The target is a YcnI-like domain-containing protein from Alphaproteobacteria.

Target sequence: MDLLRPIAFALATFTAGATQAHVSIQPTTAAPGAYQVLRFGVGHGCSGDATTAVTIRIPPGTLAARPQPKPGWTLEVDREGDVVRAIRWRGGPLPADQFEEFVMLVHLPERAGPLAFPALQTCGARDTLWGEPTPPGGPRPRQPAPVVTLIPAPPPEGGHDHH

Starting minibinder sequence: SLAEFLREELEREKRAERENAGKSPEEIRALAREAIREFRARMRERGFDPDDPYLAAMIEAGELAALAGRAFDRSFRSVVEMLEWMLERL

Predicted structure:
Amino acid sequence: MDLLRPIAFALATFTAGATQAHVSIQPTTAAPGAYQVLRFGVGHGCSGDATTAVTIRIPPGTLAARPQPKPGWTLEVDREGDVVRAIRWRGGPLPADQFEEFVMLVHLPERAGPLAFPALQTCGARDTLWGEPTPPGGPRPRQPAPVVTLIPAPPPEGGHDHH
Amino acid sequence: SLAEFLREELEREKRAERENAGKSPEEIRALAREAIREFRARMRERGFDPDDPYLAAMIEAGELAALAGRAFDRSFRSVVEMLEWMLERL
């Protein structure tokens, strides 16, 4: 009677985070109060499923947000009065092995510091929330929110500058 | 602590959700927006800065978590789901 066949493979628990790309943002820095084009990049699906929607939360204090139209995608805008609270592109699909940018023009707030734009990536019936804030001095979370750091422009150079 | 505050707020919003049962989705969305404004005010009164970049990002992500799997016109009305998400991330 050979009973040395133990052997439960507890290999079903993998770090799903290791296989998912972030929703990226460019640029990662901008001037307070600027009119800035923000580009939200999606380079992976949800565990191999195609992306069918991207939703961006517009943080309070953002003075305006205007989404760029994208062929093959329907725009949805959640407003409270004149304030844009969120923007969604729905459609595609974006195949899991392809890349796309979702773009908006924003009027950034005047205050300096980090400004998070949480992103919800929808792949059919599944969502991935890119919304975890990074604690100051702490480790990068598994599903971080896109962040633009608002840095005051340096003062203008004094006098004439001969190049 | 922030967790104690959020649990108190969760209980408040569960009561409000029961009181608002049967209202239209549009009414519930408007009430949820007001509830979030009041929540931020109470957060300040309790000594937590809702404009701190870390807390602001958490609140905004929580609002978006309540969107998951829902039509846009209903997504920002579930303050209970927002608070549940925030508590799980502490």

All structures and outcomes here come from computation rather than measurement.

## Variant 1

Problem: Predict the consequence of the binder edit Ala57→Glu for target engagement.

Solution: Probably weaker engagement. In helix 3, Ala57 only grazes the target, whereas glutamate meets target Pro133 and hydrogen-bonds to the Thr134 backbone. However, binder Pro53 and Glu60 lose packing against target prolines, which may outweigh the gain. The starting design remains the current lead.

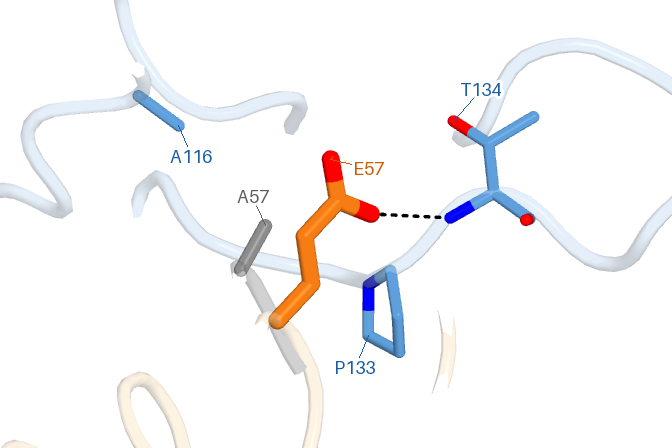
Ala57→Glu beside target Ala116, Pro133 and Thr134, with the old side chain gray, the new one orange and target residues blue. Dashes in these pictures mark polar contacts in a single prediction; the text goes by what most predictions agree on, which may be fewer bonds.

## Variant 2

Problem: Predict the effect of Arg33→Asp, Arg37→Phe and Phe72→Ser on complex formation.

Solution: Complex formation is predicted to be disfavored. Both helix 2 arginines give up salt bridges to target acids, although Asp33 pairs with target Arg85. In the binder's loop, serine loses Phe72's broad packing across the target's strands. Any of these losses could contribute, and the edits are dropped.

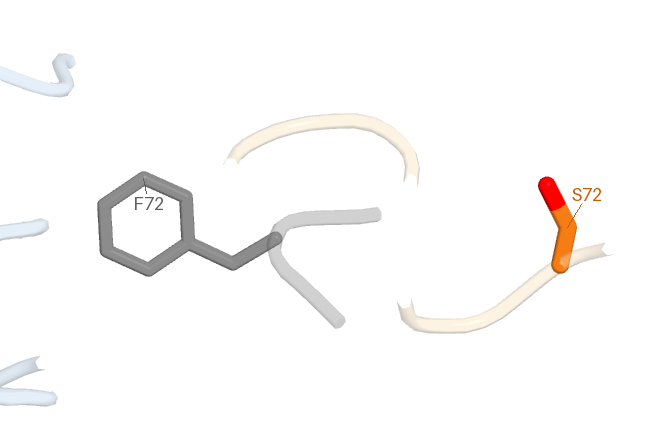
Phe72→Ser, with the old binder overlaid on the new pose.

## Variant 3

Problem: Rate Ala61→Val as positive, negative or null for affinity.

Solution: Strongly negative, most likely. Ala61 in helix 3 nestles against target Pro118 and Gly131, and with valine the binder cannot be placed reliably. The spot seems too tight for a branched side chain, so alanine stays.

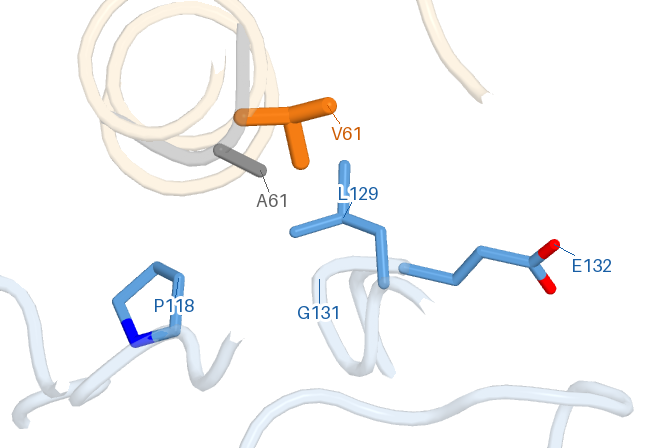
Ala61→Val with target Pro118, Leu129, Gly131 and Glu132.

## Variant 4

Problem: Does binding get worse or better with Glu63→Pro?

Solution: Much worse, most likely. Binder Glu63 forms salt bridges with target Arg57 and Arg85, while the variant has no dependable binding geometry. Proline removes the charge and, lacking a backbone NH, probably disrupts helix 3. The edit is discarded.

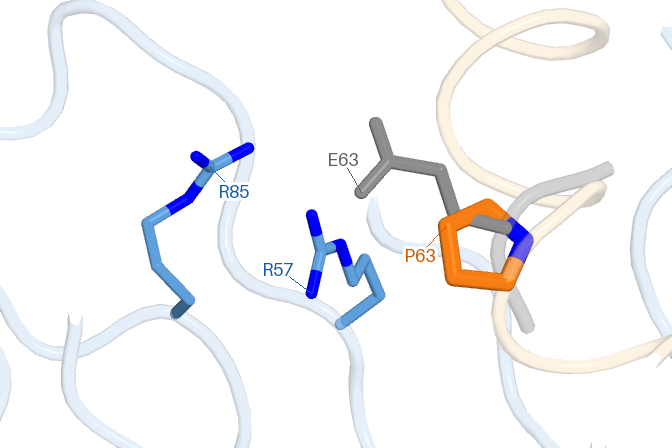
Glu63→Pro with target Arg57 and Arg85.

## Variant 5

Problem: Assess whether Ala68→Met damages binding.

Solution: It does; predicted binding suffers badly. The loop alanine rests on target Asp127, but methionine reaches to target Thr55 and Arg88. Binder Gly69 loses its backbone hydrogen bond to target Asp127 and binder Phe72 loses some packing, suggesting that bulk displaces the loop. Alanine is retained.

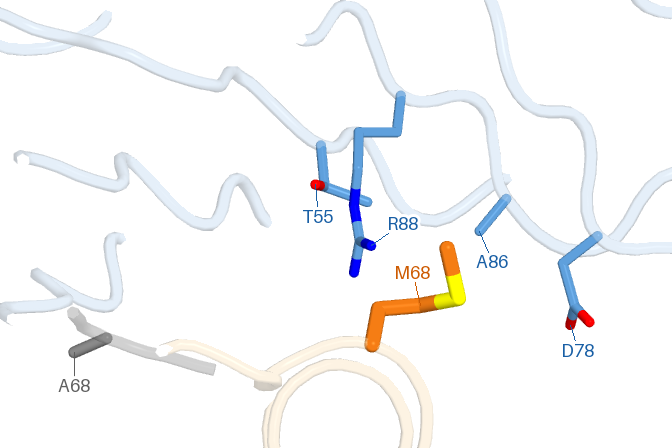
Ala68→Met with target Thr55, Asp78, Ala86 and Arg88.

## Variant 6

Problem: Predict the consequence of Arg89→Pro for target engagement.

Solution: Probably far weaker engagement. The salt bridge from helix 4 to target Glu132 disappears, proline merely brushes target Pro139, and the binder shifts. Lost charge and a distorted helix end may both matter. The current lead stands.

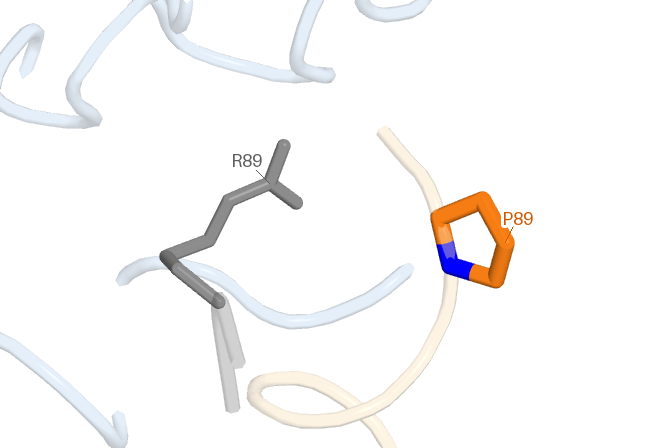
Arg89→Pro, with the old binder overlaid on the new pose.

## Variant 7

Problem: Predict the effect of Leu2→Val, Met58→Tyr and Arg89→Asn on complex formation.

Solution: It is predicted to be strongly disfavored. The binder docks differently: position 58 leaves target Pro133, and position 89 trades its salt bridge for contact with target Pro135 and Pro139. Position 2, in helix 1, has no lasting contact either way. No single edit can be blamed, and none is kept.

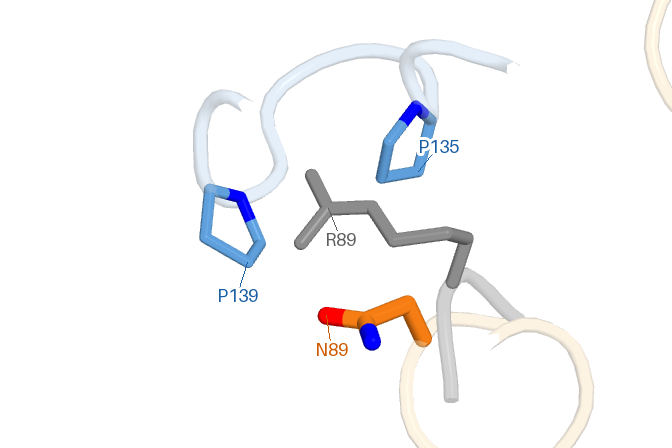
Arg89→Asn with target Pro135 and Pro139.

## Variant 8

Problem: Rate Arg74→Tyr as positive, negative or null for affinity.

Solution: Positive, most likely. The loop arginine has no stable partner on the target, whereas tyrosine lies against target Asp78 and hydrogen-bonds to it. A rigid ring tipped with a hydroxyl seems well suited to reaching this carboxylate. This variant becomes the current lead.

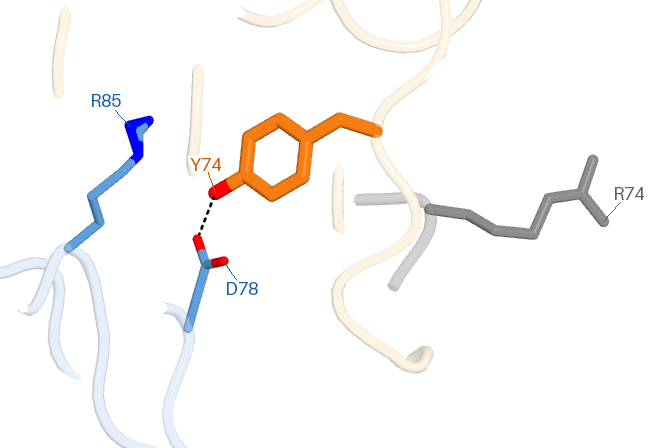
Arg74→Tyr with target Asp78 and Arg85.

## Variant 9

Problem: Does binding get worse or better with Glu63→Lys, Leu67→Ile and Tyr74→Pro?

Solution: Most likely neither. Lys63 forfeits the salt bridges and puts positive charge beside target Arg57, Pro74 swaps target Asp78 for Glu76 and Arg88, and position 67 stays marginal. New contacts, including a salt bridge from binder Glu60 to target Arg57, may compensate. The current lead is unchanged.

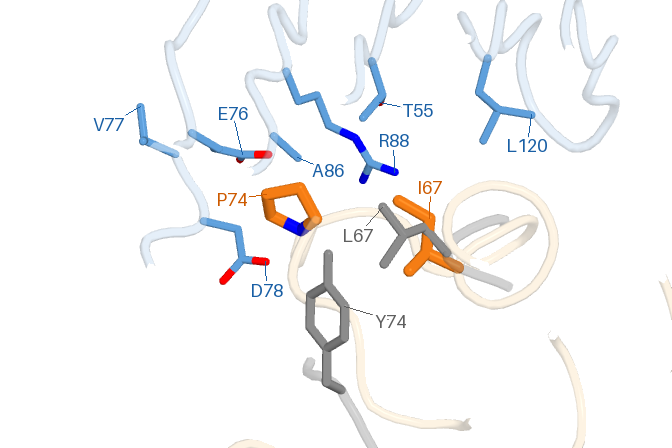
Tyr74→Pro and Leu67→Ile with target residues including Thr55, Glu76, Asp78, Arg88 and Leu120.

## Variant 10

Problem: Assess whether Tyr54→Gln damages binding.

Solution: It does; binding is expected to suffer. Tyr54 in helix 3 lies along target Pro133, Thr134 and Pro135, while glutamine touches only Pro136. Aromatic rings stack well on prolines, a plausible reason for the difference. Tyrosine stays.

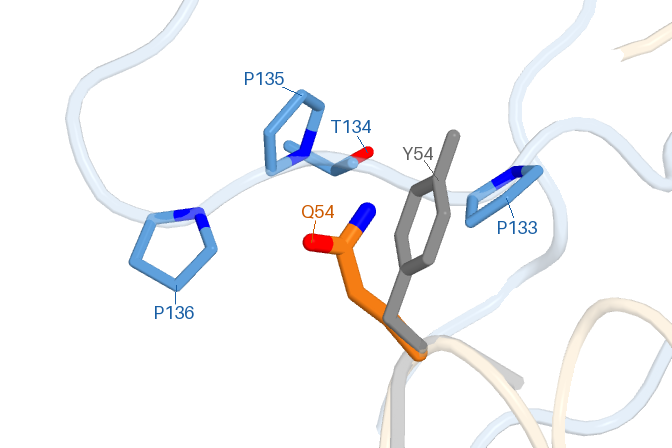
Tyr54→Gln with target Pro133, Thr134, Pro135 and Pro136.

## Variant 11

Problem: Predict the consequence of Met58→Tyr, Ala68→Arg and Tyr74→Phe for target engagement.

Solution: Probably far weaker engagement. No reliable complex emerges, so the new contacts are unknown. Added bulk near target Pro133 or Asp127 could be responsible, as could removing the hydroxyl that can bond to target Asp78. All are set aside.

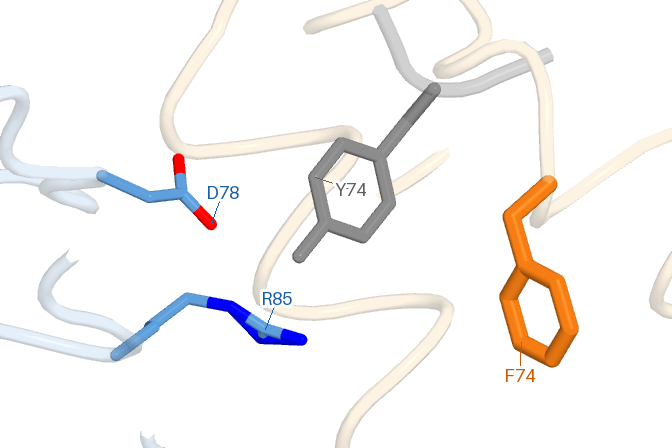
Tyr74→Phe overlaid on the earlier pose, with target Asp78 and Arg85.

## Variant 12

Problem: Predict the effect of Ala71→Gly on complex formation.

Solution: Complex formation is predicted to be favored. Either residue only skims target Arg88, so direct contacts do not explain this. Glycine's flexibility may let the loop resettle: binder Ala68 gains packing with target Leu120, while binder Arg70 loses a backbone hydrogen bond to target Arg88. The edit joins the current lead.

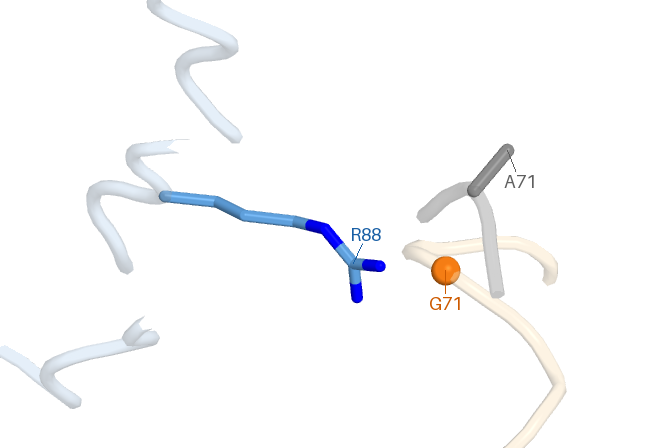
Ala71→Gly with target Arg88.

## Variant 13

Problem: Rate Glu60→Ala as positive, negative or null for affinity.

Solution: Positive, most likely. Glu60 in helix 3 presses against target Arg57, Pro59, Pro60 and Pro118. Alanine keeps only the Pro118 contact, and binder Arg40 now reaches target Pro60. A methyl group may suit this proline-rich patch better than a carboxylate. The edit is carried forward.

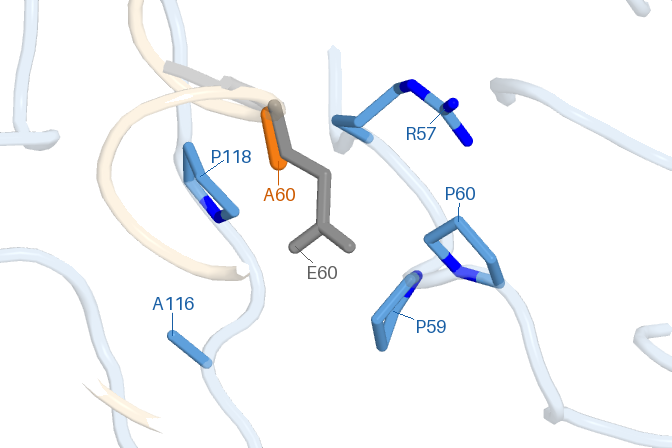
Glu60→Ala with target Arg57, Pro59, Pro60, Ala116 and Pro118.

## Variant 14

Problem: Does binding get worse or better with Ala57→Val, Ala60→Gly and Tyr74→Leu?

Solution: Worse, most likely. Val57 gains packing with target Ala116 and Pro133, but Gly60 scarcely reaches target Pro118, and Leu74 loses tyrosine's hydrogen bonds to target Asp78 and Arg85. Glycine may also loosen helix 3. These effects cannot be separated, and the current lead holds.

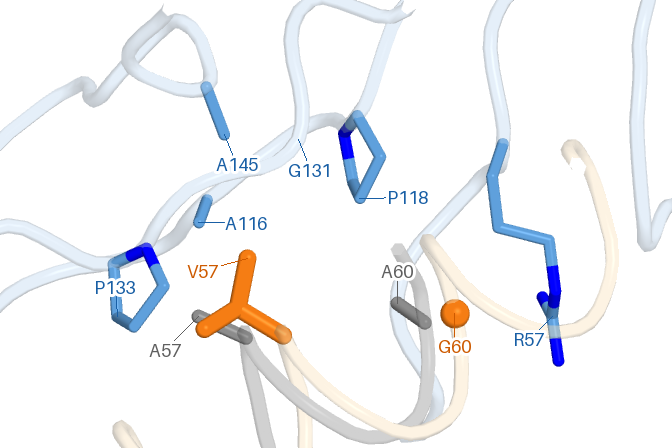
Ala57→Val and Ala60→Gly with target residues including Arg57, Ala116, Pro118 and Pro133.

## Variant 15

Problem: Assess whether Ala57→Glu damages binding in the current lead.

Solution: It doesn't; predicted binding is about the same. Glutamate now settles against target Ala116, which alanine only grazes, and binder Arg89 regains its salt bridge to target Glu132. The contrast with variant 1 suggests that context matters, perhaps the removal of nearby binder Glu60. The edit is not adopted.

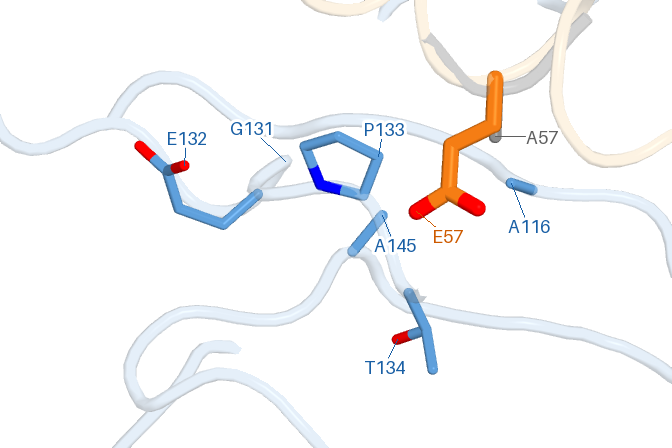
Ala57→Glu with target residues including Ala116, Glu132, Pro133 and Ala145.

## Variant 16

Problem: Predict the consequence of Ile36→Asp, Arg40→Leu and Ala65→Tyr for target engagement.

Solution: Probably far weaker engagement. In helix 2, position 36 stays peripheral and Leu40 loses target Pro60. In helix 3, Tyr65 makes fuller contact with target Leu129, yet binder Tyr74 lets go of target Asp78. The edits may together disturb the binder's own packing, and all are dropped.

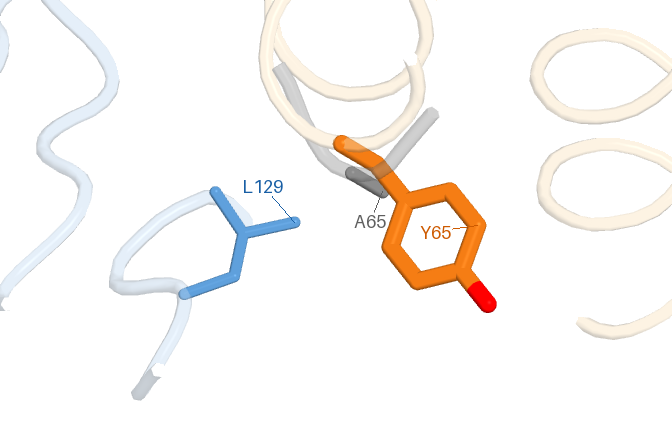
Ala65→Tyr with target Leu129.

## Variant 17

Problem: Predict the effect of Arg33→Tyr, Ala57→Glu and Phe76→Ser on complex formation.

Solution: It is predicted to be favored. Tyr33 replaces a salt bridge to target Asp78 with a hydrogen bond and lies across target Asp78, Glu80 and Arg85, possibly easing repulsion from that arginine. Glu57 meets target Ala116 and Ala145, while loop position 76 stays off the interface. The edits share the credit and enter the current lead together.

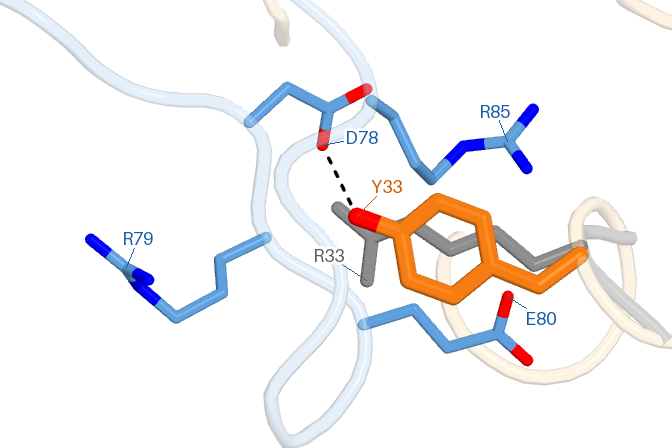
Arg33→Tyr with target Asp78, Arg79, Glu80 and Arg85.

## What the target wants

Variant 17 is the best design overall and is predicted to bind far better than the start. It carries Arg33→Tyr, Ala57→Glu, Glu60→Ala, Ala71→Gly, Arg74→Tyr and Phe76→Ser.

Final sequence: SLAEFLREELEREKRAERENAGKSPEEIRALAYEAIREFRARMRERGFDPDDPYLAEMIAAGELAALAGRGFDYSSRSVVEMLEWMLERL

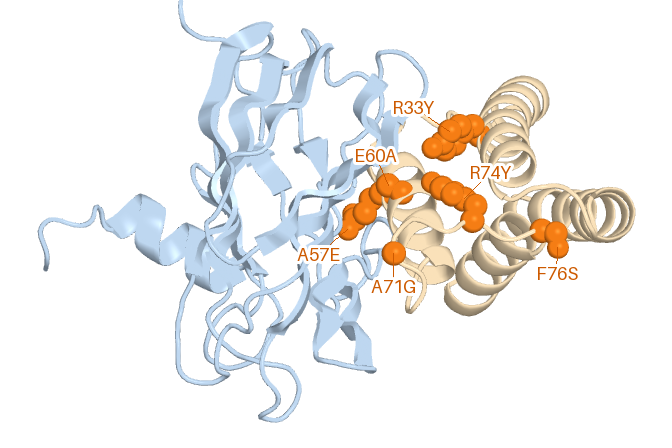
The final complex, with the target pale blue, the binder pale orange and side chains that differ from the start as orange spheres.

The predictions favor a close-fitting helix 3, with small alanines at binder positions 60 and 61 against target Pro118, and aromatic Tyr54 along the target's proline-rich loop. Binder Met58, Leu64 and Trp85 add nonpolar packing, though none is tested alone. In the binder's loop, the preference is for small Ala68, flexible Gly71 and a Tyr74 that hydrogen-bonds to target Asp78. Binder Tyr33 shares that partner, and binder Phe72 covers the neighboring strands.

Salt bridges link binder Arg37 to target Glu80, binder Glu63 to target Arg57 and Arg85, and binder Arg89 to target Glu132, although one combination tolerates reversing the charge at 63. The predictions argue against extra bulk at binder positions 61 and 68, proline at 63 or 89, and giving up the ring at 54.